The target is the bacterial dihydrolipoyllysine-residue succinyltransferase component of the 2-oxoglutarate dehydrogenase complex.

Target sequence: MKKMIKMPKLSANMEMGVLVAWNKQPGETIEKGEVIFEVETDKVVIEIESMVNGTLEEVFFEEGDEVGINEVVAVLECGEQDGENG

Starting minibinder sequence: MSKAEKLKKLLKEFDKIDIESEKDKEIFDALKKLREEAIKVIEAKENGNKIEGVDEEIFSNLRKIRKQLPKKLRMLIIEIFIKFYEIINELQ

A model of the two together, with the target as the first chain:
Amino acid sequence: MKKMIKMPKLSANMEMGVLVAWNKQPGETIEKGEVIFEVETDKVVIEIESMVNGTLEEVFFEEGDEVGINEVVAVLECGEQDGENG
Amino acid sequence: MSKAEKLKKLLKEFDKIDIESEKDKEIFDALKKLREEAIKVIEAKENGNKIEGVDEEIFSNLRKIRKQLPKKLRMLIIEIFIKFYEIINELQ
């Protein structure tokens, strides 16, 4: 199953964030709670964690890119949910 | 607007780009194949037809070159990929 990861709204007035780092590369396995990427807004860098186990399949932006709120930044391939259905 | 109609709109913008002037043969071929694949996905969604997935080689090729593309074209390609993933999830 493909899961879309979107640029989150990190503050009330945020319209975009700067993608400052990818902590995972396409092809890498991601565990729930691991940082996938880092976003800069208003001089603060915030780490964005995965909510699921999976594999990073696709990234759509490079480090340094400005990304609007709710734009898809990545796609995860999620298998059967580990720890939820055994 | 349906996901297929959104994808058609993206293809109309894509068709305005003069890909014939691309200097890099790899970019030219990748863009052409993306357009062909998008047409197949649109037709499958509109007709309710089964699609097994998109050609992974198309995705792989575009991943290699996307940062070389003008921002306008890069954004169009990204939106097209997103619609592919959304439609494939619905069609299996």

All structures here are computer models, and the effects on binding are predicted by scoring them, not measured.

The first design carries R74S+I78K+E86D, all on binder helix 4. In the starting binder, I78 rests against target F60 and F61, while R74 and E86 only graze target D65 and M4, respectively. The design ranks worse, and the starting binder remains the parent, the best design so far. The variant cannot be placed reliably on the target. A charged lysine beside two phenylalanines is a plausible cause, but the mutations are not tested separately.

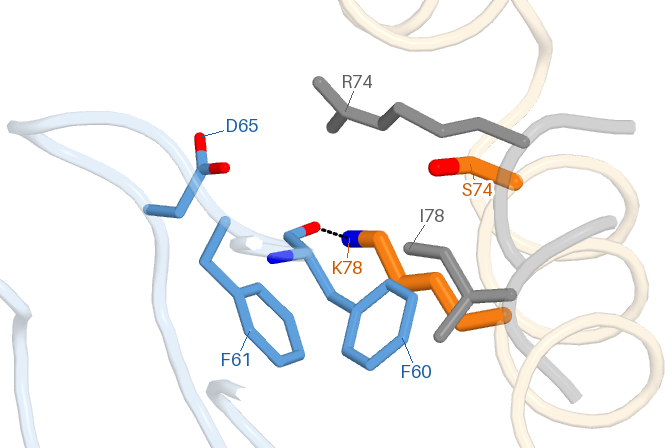
I78K and R74S near target F60, F61 and D65, with old side chains in gray, new ones in orange and target residues in blue. Each close-up shows one of several predicted models, with close polar atoms joined by dashes; some don't hold up in repeat predictions, and the text doesn't count them.

R66F changes a helix 3 arginine that forms a salt bridge with target E58, hydrogen-bonds to the backbone of target V59 and leans on target F60. The mutation is expected to hurt. No dependable complex emerges, probably because phenylalanine can replace neither polar interaction.

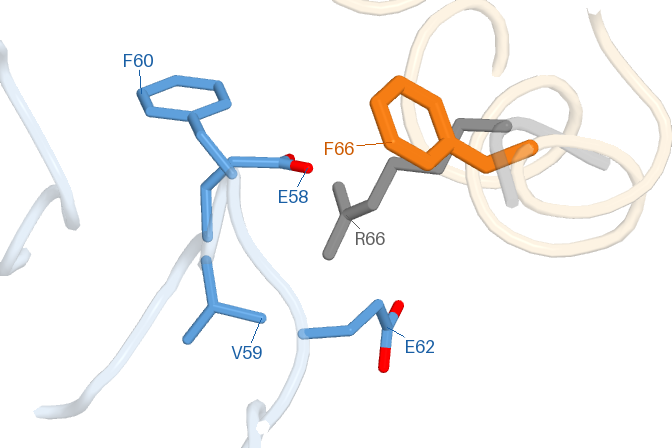
R66F overlaid on the parent's pose, with target E58, V59, F60 and E62.

Y85D replaces a helix 4 tyrosine that lies against target K2, M4, F60 and V75 and hydrogen-bonds to target E58. This is predicted to destabilize the complex, and the binder's placement becomes uncertain. Aspartate is presumably too short to cover the patch, and it brings a negative charge toward E58.

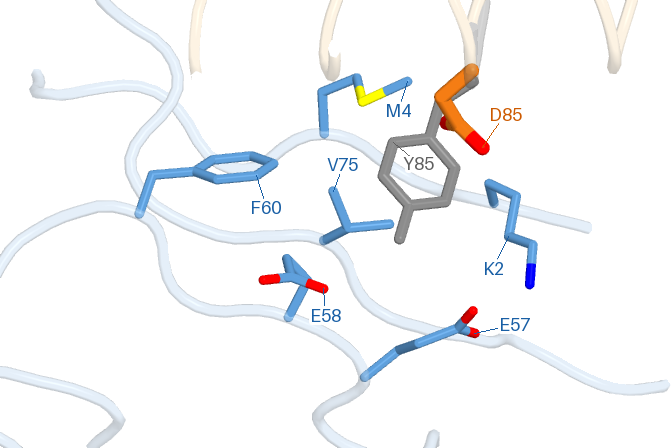
Y85D overlaid on the parent's pose, with target K2, M4, E57, E58, F60 and V75.

F81L alters a helix 4 residue in contact with target F60. The design ranks better and becomes the parent. Leucine still meets F60, while binder R63 gains a contact with target P26 and binder I78 loses one with target F61. A smaller side chain may let the helices settle more comfortably around F60.

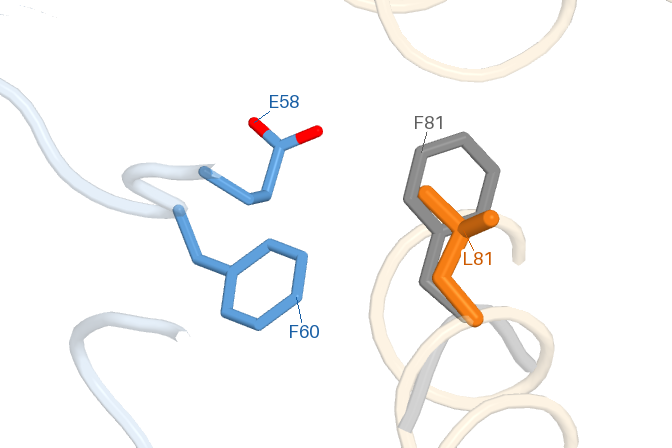
F81L beside target E58 and F60.

I78W enlarges another helix 4 neighbor of target F60. By the score, the result is far inferior. It has no trustworthy binding geometry, so the reason is a guess: the indole may be too bulky for the space that isoleucine occupies.

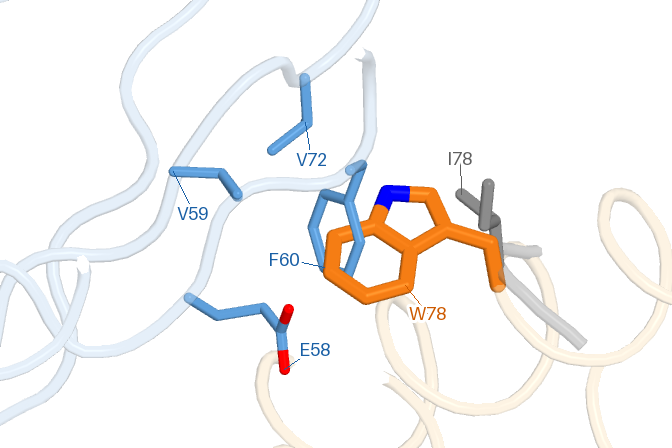
I78W overlaid on the parent's pose, with target E58, V59, F60 and V72.

The next design combines R63H+M75Y+I82L. On helix 3, R63 touches target P26, pairs with target E58 and hydrogen-bonds to the backbone of target E57. On helix 4, M75 meets target F61, and I82 meets target F60 and V72. The combination is expected to reduce affinity greatly, and its pose is unresolved. Histidine, shorter and mostly neutral, would probably lose the salt bridge, though either hydrophobic mutation could contribute.

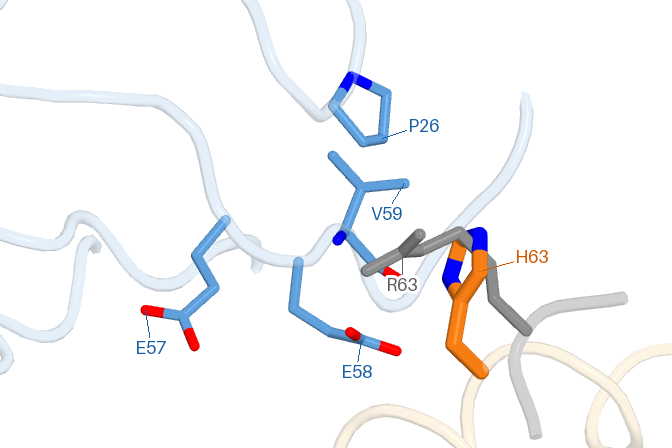
R63H near target P26, E57, E58 and V59.

E56K reverses a charge on helix 3, where the glutamate forms a salt bridge with target K2 but also sits close to target E57 and E77. The mutation is predicted to stabilize the complex and is carried forward. The lysine has no lasting target partner. Elsewhere, binder R66 gains contact with target F60, binder I78 with target F61, and binder Y85 gains a hydrogen bond to target E58. Lost are Y85's contact with target M4 and binder R63's bond to the target E57 backbone. Relief of repulsion between acidic groups likely outweighs the missing salt bridge.

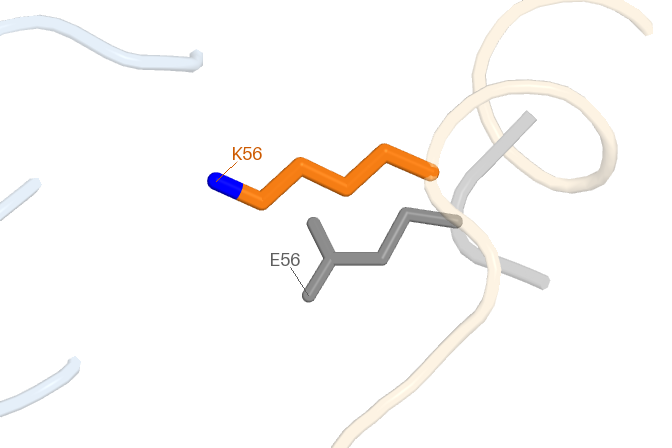
E56K, with the old binder overlaid on the new pose and no target residue close enough to draw.

I82V trims one carbon from the helix 4 side chain that touches target F60 and V72. The ranking is essentially unchanged, and the parent keeps I82. Valine preserves both contacts, and binder Y85 regains target M4, suggesting that either branched residue can serve here.

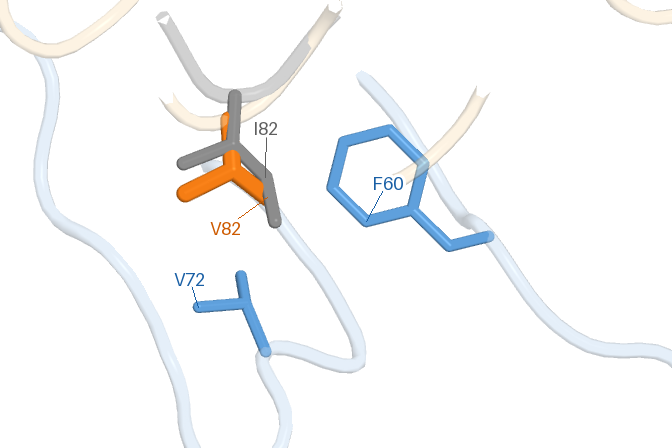
I82V beside target F60 and V72.

Y85L removes the tyrosine that now touches target K2, E57, E58, F60 and V75 and hydrogen-bonds to E58. This design ranks far worse. Leucine reaches target K2, M4 and V75, but neither the glutamates nor F60. Binder I82 also loses target F60, while binder F59 picks up target E58. Hydrophobicity alone seems insufficient without tyrosine's long ring and hydroxyl.

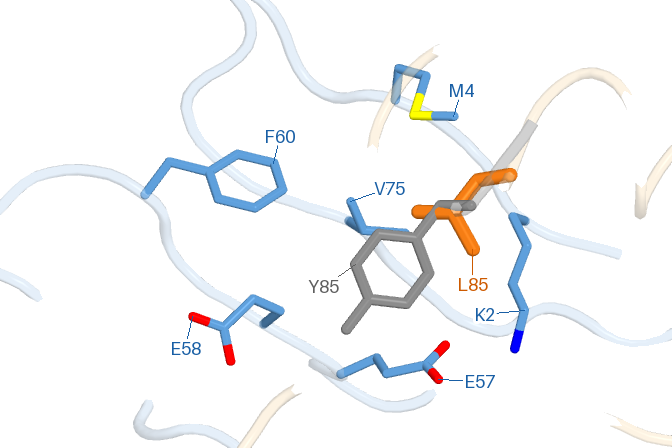
Y85L among target K2, M4, E57, E58, F60 and V75.

R66W replaces the arginine that, in this parent, bonds to the backbone of target V59 and lies along target F60. A large reduction in affinity is expected. Tryptophan contacts target F60 and F61, but the binder adopts a different pose. As with R66F, an aromatic ring apparently cannot stand in for arginine's polar anchoring.

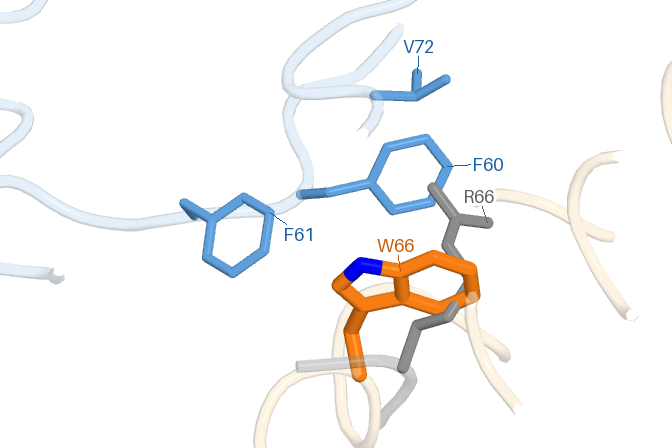
R66W with target F60, F61 and V72, the old binder overlaid on the new pose.

Y85T puts a short, branched alcohol where the tyrosine spans target K2, E57, E58, F60 and V75. It is predicted to destabilize the complex severely, and the model settles on no clear arrangement. Threonine has a hydroxyl, but probably holds it too near the helix to reach the glutamates.

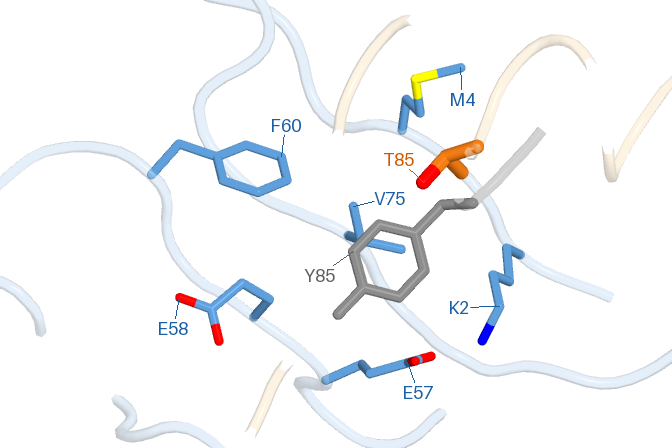
Y85T among target K2, M4, E57, E58, F60 and V75.

R63D reverses the charge of the helix 3 residue that touches target P26 and forms a salt bridge with target E58. The design ranks far below the parent and cannot be positioned with confidence. Attraction to E58 has likely turned into repulsion.

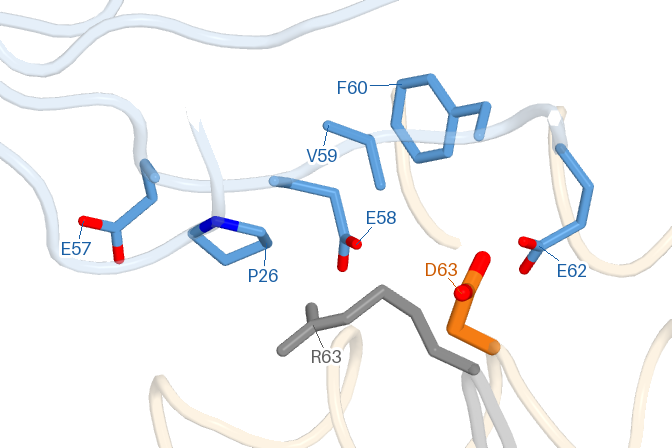
R63D overlaid on the parent's pose, with target P26, E57, E58, V59, F60 and E62.

D24F changes a binder loop residue that makes no persistent contact with the target. It is inferior by the score. Phenylalanine finds no partner either. Binder R63 trades its packing against target E58 for a bond to the target E57 backbone, and binder I78 loses target F61. The contacts do not explain how the loop exerts this effect.

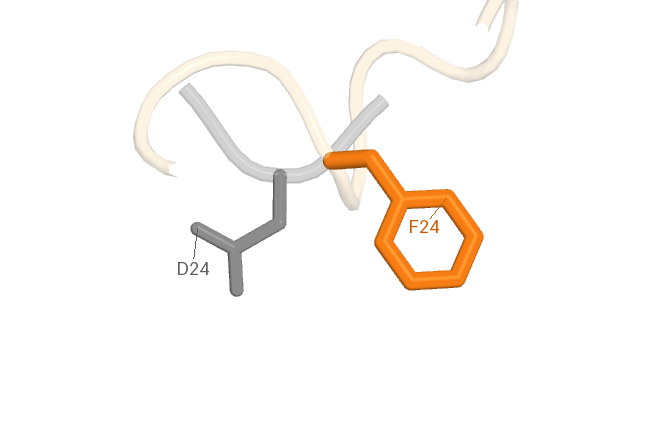
D24F, with no target residue close enough to draw.

K67V+L81T+N89D spans helices 3 and 4. In the parent, K67 touches target E62, L81 touches target F60, and N89 lies against target M1 and K2, hydrogen-bonding to the K2 backbone. Together the mutations are expected to enhance affinity, and all three pass into the new parent. Each new residue keeps its predecessor's contacts, and binder Y85 loses target F60. These contacts do not account for the gain, and no single mutation can be credited.

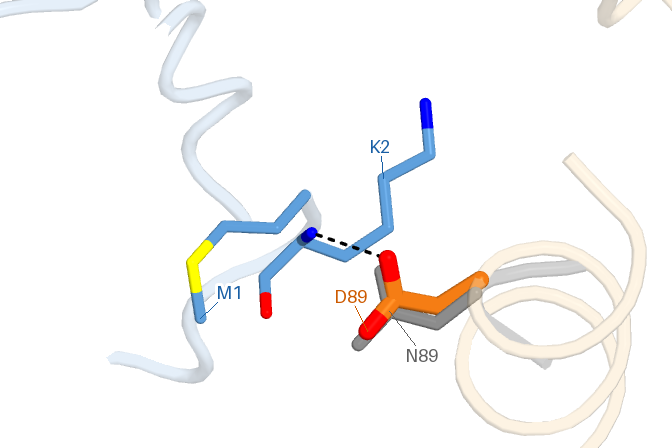
N89D beside target M1 and K2.

D89I replaces that aspartate near the end of helix 4, with its contacts to target M1 and K2 and its backbone hydrogen bond. The mutation is expected to help and is kept. Isoleucine gives up the bond and lies across target K2, K3 and M4. Binder Y85 gains a hydrogen bond to target E57, and binder I88 and Q92 reach target K2 and M1, respectively. Broader nonpolar packing along this strand probably more than repays the lost bond.

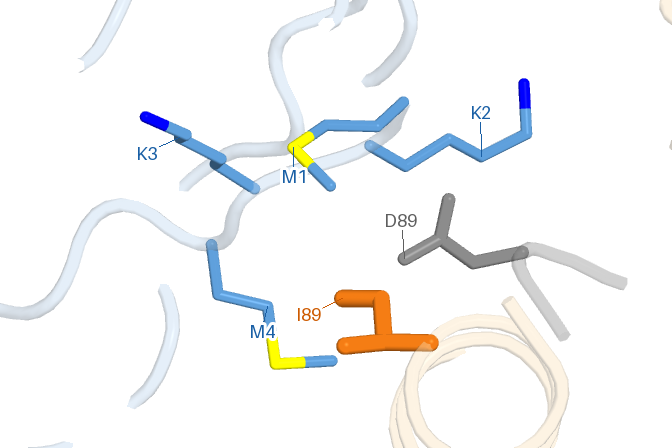
D89I beside target M1, K2, K3 and M4.

R63D is now made in the updated parent, where the arginine still touches target P26 and pairs with target E58. It is expected to hurt badly, and again no reliable pose results. The gains elsewhere apparently cannot offset an acid facing E58.

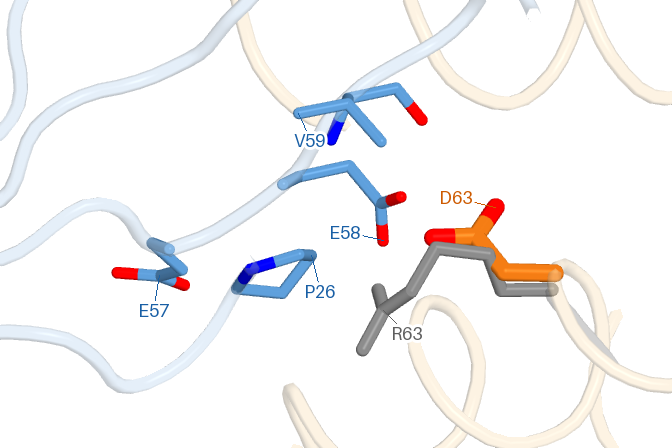
R63D overlaid on the parent's pose, with target P26, E57, E58 and V59.

The best design overall carries E56K+K67V+F81T+N89I relative to the start. It ranks far better than the starting binder, and its interface is predicted with confidence.

Its sequence: MSKAEKLKKLLKEFDKIDIESEKDKEIFDALKKLREEAIKVIEAKENGNKIEGVDKEIFSNLRKIRVQLPKKLRMLIIEITIKFYEIIIELQ

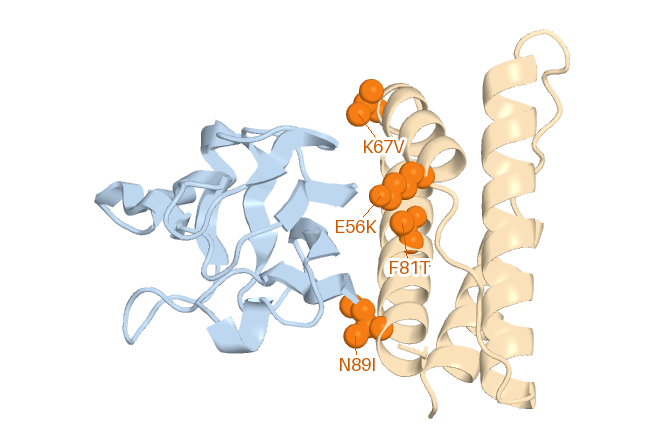
The whole final complex, with the target in pale blue, the binder in pale orange and side chains that differ from the start as orange spheres.

The predictions favor a binder that grips target E58 and the V59 backbone with polar groups while covering target F60. On helix 3, this means arginines at binder positions 63 and 66. An acid at 63 or an aromatic at 66 is best avoided. At binder position 56, near the target's glutamates, lysine is preferred to another glutamate.

On helix 4, the predictions favor modest side chains around target F60: isoleucine over tryptophan at 78, isoleucine or valine at 82, and something smaller than phenylalanine at 81, where threonine is tested only alongside other mutations. Binder position 85 calls for tyrosine, which combines broad packing with a hydrogen bond to a target glutamate, and aspartate, leucine and threonine all fall short there. At binder position 89, the favored choice is a nonpolar isoleucine lying along target K2, K3 and M4.